Researcher: A tryptophan sits among charged residues in a helix at this site on an ABM domain-containing protein from Acetobacteraceae.

The target sequence is: MYVVIRRYAAGAKAEEVARRVGEGLVPVLRDLPGFRAYYAFVGEDGRPVSVSIVTSRSTALAANERAREWVVANMADLVPDPPEVVMGTMLVDAATFGEEAAEKEQDGHSPAPWADSGI

The starting antibody Fv is: VH: QVQLQQSGAELARPGASVKLSCKASGYTFTDYFMNWVKQRTGQGLEWIGEIVPSNGRTYYNEKFKGKATLTADKSSSTAYMQLSSLTSEDSAVYFCTRSSSINSSEFDGFRYWGQGTLVTVSA VL: QAVVTQESALTTSPGETVTLTCRSSTGDDDNWNSANWVQEKPDHLFTGLIGGTDNRLPGVPARFSGSLIGDKAALTITGAQTEDEAIYFCALRYWLGYVFGGGTKLTVL

Here is the predicted structure of the unmutated complex.
């Protein structure tokens, strides 16, 4: 498993960027062999961040290429600068989404909240 | 079958302009970047620039800014490159080549090339 | 502008494994994210081999593979054949645009 984090410069129109990414870019990434997950959020510093989880380093490079090609072609006016990119082998995988949250929810506790962000 | 058919050889005088064409067939023209590449005799390849045919967005190698102008006509699936203010340094074979897909996860590269257009600039 | 460096020439023999390399050799701001490999045979016959660093394009023989070795992109021909004698260019994809290497002349004797 391999992780890619892309952190973009702060900018306006995060909701519009989120919508266009969700409609146009995410389907492209989802079709990559070895795609596992995609997360996006706006950091507290106002910078958009995306996280891709894939099966290999080669798929991570493909994901970066797909994101670059799509952004350059479709939204350079909204995302004019390249992201800072951090990549690495996943050393810890401890996701609790859904399965563990559903089990804990049987005790009357709220499910784990997370923001829907479209970067 | 993907094909990139380029226009015929050009002979021009210094200071003139020429406009080369690259007609694409066998794929959805607007789904891929189109690129132009220069090769002088006995020399390597130089990337000139890229165009997004669906919206006309371009990006150029700095060396070719002001020299090359890329356009595309979606209705005819044809990419164009105009070379202006020609000099003997512009004498070369020019290729169009398809690169990255924009709206799919297909692996890409420079798989398909036009046959090349010879441009000769002579005093 | 970045400069992309390849070996100028390599010689191999049929059946041997040979590796060609491609490196961005200038500038500390070299932030390319994929490599492409193109074969040129006589009469300006260009064929793409590898895209996205390690993805063999359709119809390309299985003996061709792409990889990263340290800070370099690499094209490996496992079991070279006489028809593999050609010039091989790499093209590195930067945030915007491409830079081609100078090409490697591969001789198969």

Modeller: Every structure and binding effect here is computed, however plausible, and none is measured. Numbering runs sequentially along each chain, and residues not marked heavy or light are the target's.

Researcher: Take heavy N103Y and S104W in CDR-H3. True or false: this variant and the start bind about equally?

Modeller: False; it is predicted to bind far worse. The original residues only graze the target near V28. The variant has no reliable pose, perhaps because two large rings cannot fit.

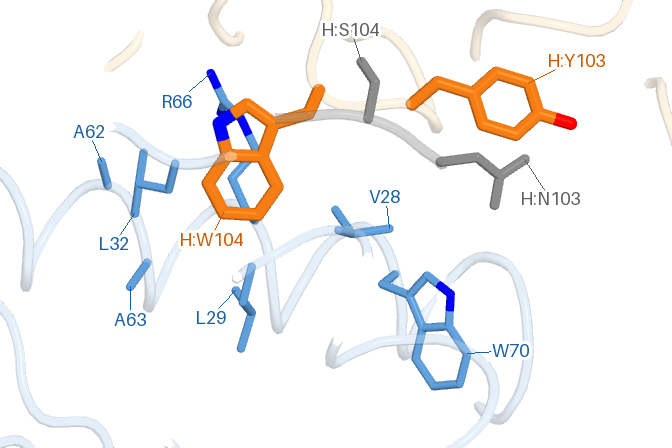
Heavy N103Y and S104W near target V28, R66 and W70, with old side chains gray, new ones orange and the target blue. These views use one predicted model apiece and draw its polar contacts as dashes; the text follows the consensus of the predictions, so the two can differ.

Researcher: What's the effect of heavy F33L with light Y94E?

Modeller: Negative, by prediction. In CDR-H1, heavy F33 rests against E69, V72 and A73, a patch leucine hardly reaches. Light E94 keeps the backbone hydrogen bond to R68, so the missing heavy-chain ring is the likelier cause.

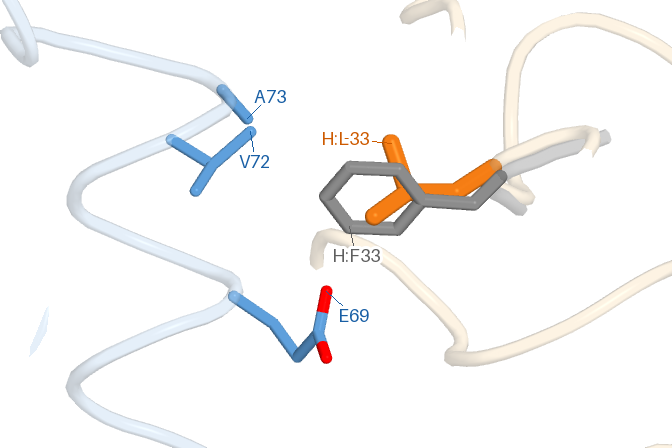
Heavy F33L beside target E69, V72 and A73.

Researcher: With heavy F33Y and light R93V, would binding get stronger?

Modeller: No, it is predicted to weaken sharply. Tyrosine adds a hydrogen bond to the E69 backbone but leaves V72. In CDR-L3, light position 93 trades its salt bridge with E69 for packing on E65. Either could be responsible.

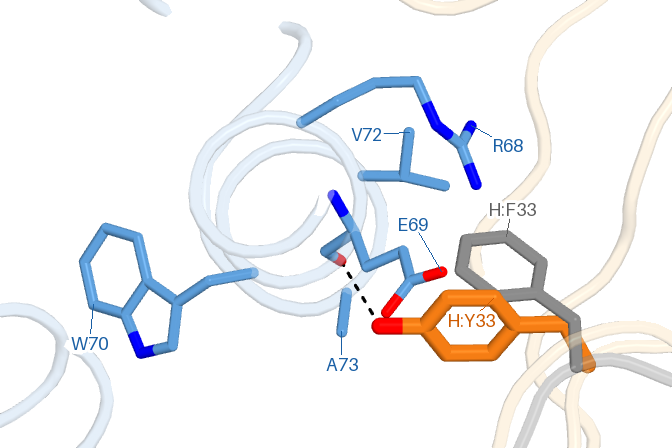
Heavy F33Y beside target E69, V72 and A73.

Researcher: How would heavy S101G with S105V fare?

Modeller: Likely far worse, as modelled. Heavy S101 loses both hydrogen bonds to R66, and heavy position 105 pulls away from V28, D31 and L32. The serines may help seat this loop.

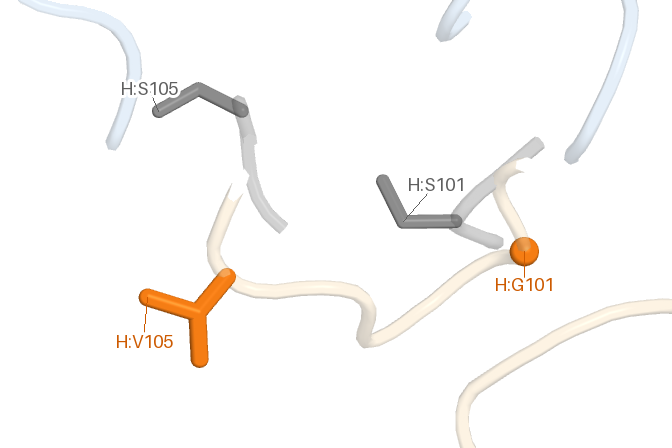
Heavy S101G and S105V, with the old binder overlaid on the new pose.

Researcher: Is the variant with heavy R57M and S105K the better binder?

Modeller: No, predicted far worse. In CDR-H2, methionine packs on A76, which arginine only brushed, and lysine forms a salt bridge with D31. But heavy S101 loses its bonds to R66, which may outweigh those gains.

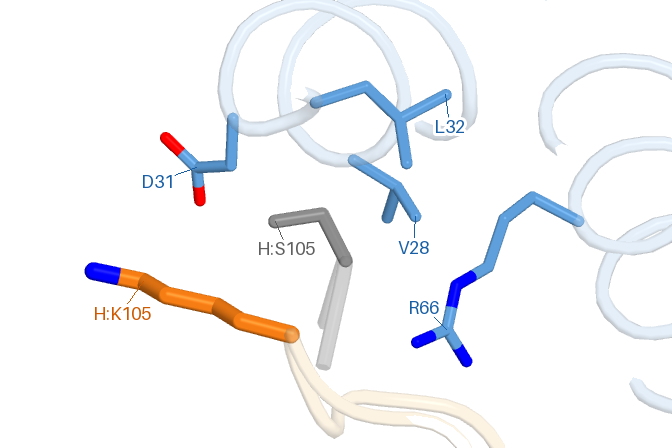
Heavy S105K near target V28, D31, L32 and R66.

Researcher: Does heavy V52I with I102A leave binding intact?

Modeller: Yes, and predicted binding improves. The longer heavy I52 in CDR-H2 covers V72 as well as A73, while heavy A102 gives up packing on A73. Shrinking one residue may let the other settle closer, though neither swap is isolated. This becomes the working design.

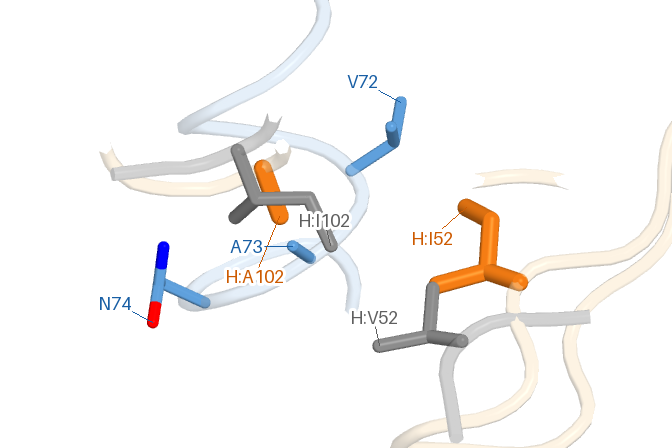
Heavy V52I and I102A near target V72, A73 and N74.

Researcher: True or false: adding heavy F33V and S105N leaves binding about equal?

Modeller: False; predicted binding is far worse. The ring against E69, V72 and A73 goes, as does the serine against D31. No dependable pose emerges, so new contacts cannot be read.

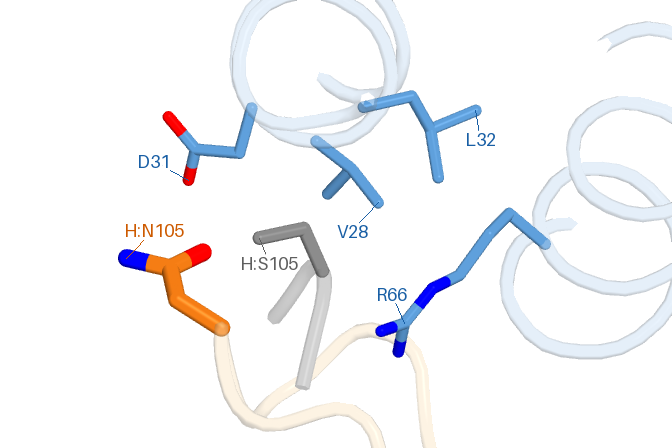
Heavy S105N near target V28, D31, L32 and R66.

Researcher: What's the effect of heavy R57I with S100K?

Modeller: Strongly negative in the prediction. In the working design, heavy R57 pairs with D77, and heavy S100 hydrogen-bonds to E65, R66 and E69. Both side chains are replaced, and the pose becomes uncertain.

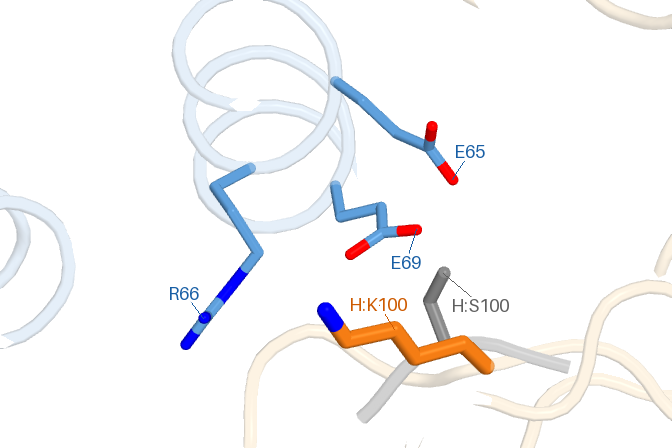
Heavy S100K among target E65, R66 and E69.

Researcher: Would heavy S100R with light D54E strengthen binding?

Modeller: No, it is expected to weaken greatly. Arginine exchanges the serine's hydrogen bonds for a salt bridge with E65, but puts positive charge beside R66. In CDR-L2, light position 54 loses its bond to S58 and finds no steady partner.

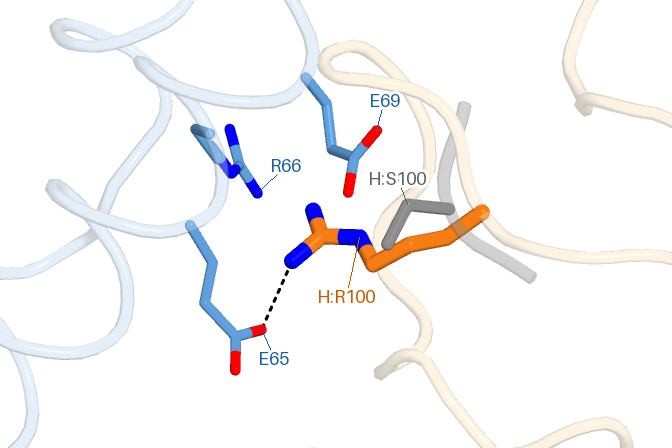
Heavy S100R among target E65, R66 and E69.

Researcher: How would heavy S100A with light N33E compare?

Modeller: Far worse, by prediction. In CDR-L1, light position 33 goes from skimming L61 to packing on R68. Alanine is small but cannot make the serine's side-chain hydrogen bonds, suggesting heavy position 100 needs the hydroxyl too.

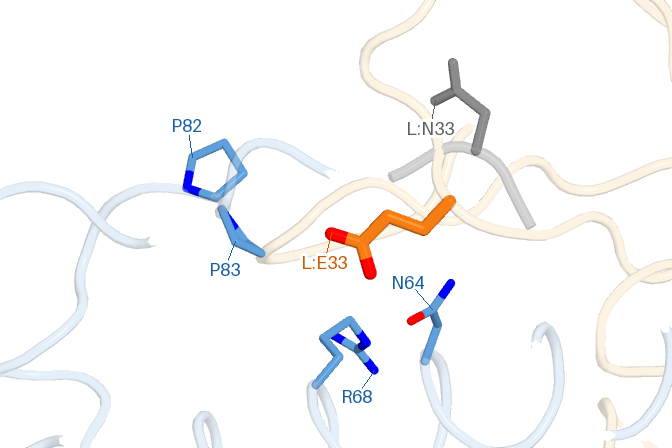
Light N33E near target N64, R68 and P83, with the old binder overlaid.

Researcher: Is the variant with light G52I and D54E the better binder?

Modeller: Yes, predicted better. Isoleucine packs on A62 and E65, which glycine scarcely reached. The pose shifts, and light E54 trades the S58 bond for a salt bridge with target R57 and packing on L61. Light D54E found no partner earlier, so its value probably depends on context. Both swaps join the working design.

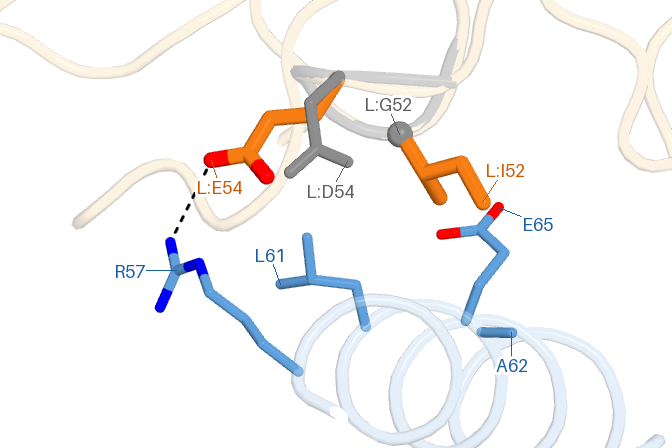
Light G52I and D54E near target R57, L61, A62 and E65, with the old binder overlaid.

Researcher: Does light R93T with L96K preserve binding?

Modeller: Yes, and the prediction improves. Light R93 now pairs with E65 but crowds the like-charged R68. Threonine gives up that salt bridge and still packs on R68, plausibly easing repulsion. Light position 96 moves from V72 to P80, light W95 gains Y8, and light Y98 bonds to R68. Both swaps carry forward.

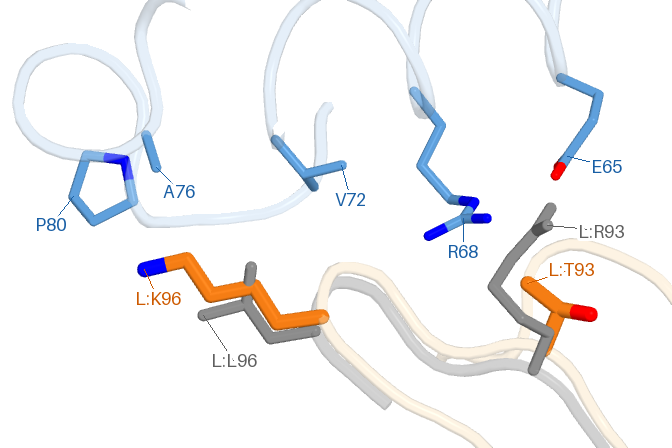
Light R93T and L96K near target E65, R68, V72 and P80.

Researcher: True or false: light I52G with K96P binds about as well as the working design?

Modeller: False; it is predicted far worse. Packing on A62, E65 and P80 disappears. Light W95 also loses hydrogen bonds to R68 and V79, perhaps because the neighbouring proline reshapes the loop.

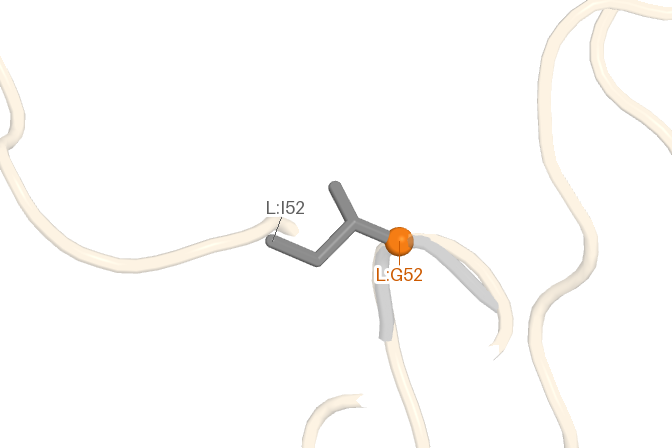
Light I52G, with the old binder overlaid on the new pose.

Researcher: What's the effect of heavy S104G with light S34F?

Modeller: Negative, as computed. Glycine keeps the backbone bond to R66, and phenylalanine packs on L61, N64 and E65, where serine only grazed E65. These contacts don't explain the decline.

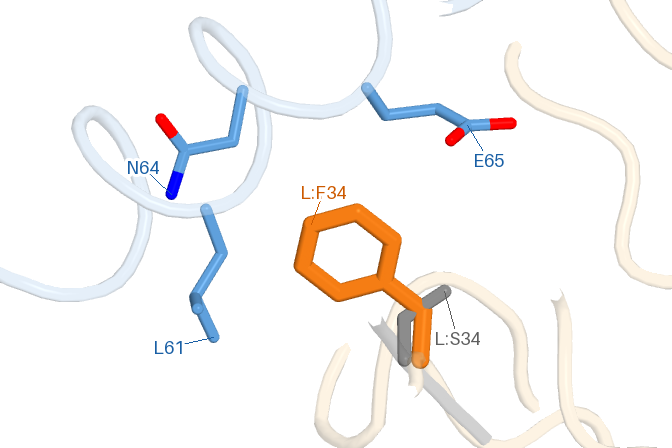
Light S34F beside target L61, N64 and E65.

Researcher: Would heavy A102K with light S34G bind more strongly?

Modeller: No, predicted binding weakens sharply. Heavy A102 now nestles against V28, E69 and W70, with a backbone bond to E69. Lysine keeps only W70, suggesting it is too long, and heavy S101 loses its bond to R66. Light position 34 loses its faint touch on E65.

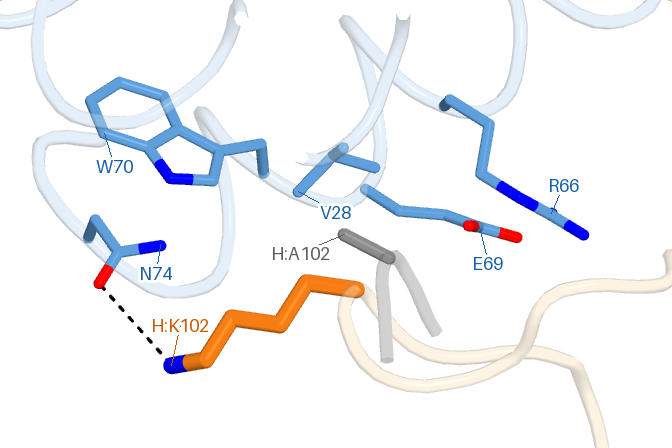
Heavy A102K near target V28, R66, E69 and W70.

Researcher: Which design comes out best overall?

Modeller: The one with heavy V52I and I102A plus light G52I, D54E, R93T and L96K. It is predicted to bind far better than the start, with a confidently modelled interface.

Its sequence is: VH: QVQLQQSGAELARPGASVKLSCKASGYTFTDYFMNWVKQRTGQGLEWIGEIIPSNGRTYYNEKFKGKATLTADKSSSTAYMQLSSLTSEDSAVYFCTRSSSANSSEFDGFRYWGQGTLVTVSA VL: QAVVTQESALTTSPGETVTLTCRSSTGDDDNWNSANWVQEKPDHLFTGLIGITENRLPGVPARFSGSLIGDKAALTITGAQTEDEAIYFCALTYWKGYVFGGGTKLTVL

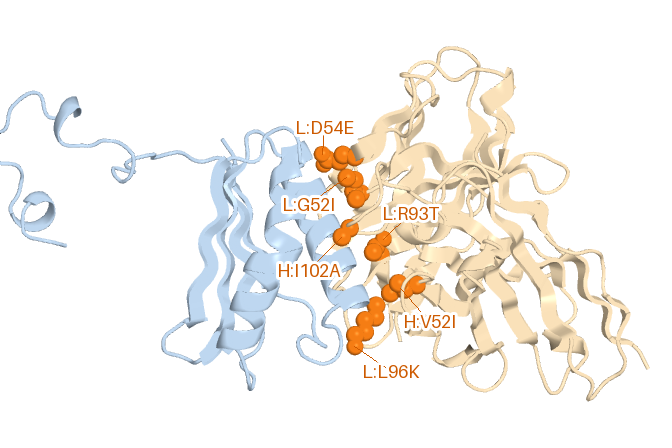
The final complex, with the target pale blue, the binder pale orange and changed side chains as orange spheres.

Researcher: What does this target want from a binder?

Modeller: The predictions favor close packing along the helical stretch from R57 to A73: phenylalanine at heavy 33, and isoleucines at heavy 52 and light 52. In CDR-H3, they favor small residues, with heavy S100 bonding to E69, heavy S101 to R66, and heavy A102 against W70. Heavy F107 and light W95, never varied, supply broad aromatic contact.

Charges suit the edges, where heavy R57 meets D77 and light E54 meets target R57. Light T93 offers a neutral neighbour for R68, and light K96 reaches P80. Since swaps come in pairs, individual preferences are inferences, but the predictions argue against bulky or positive replacements at the small CDR-H3 positions, removing the heavy S100 hydroxyl, or replacing heavy F33.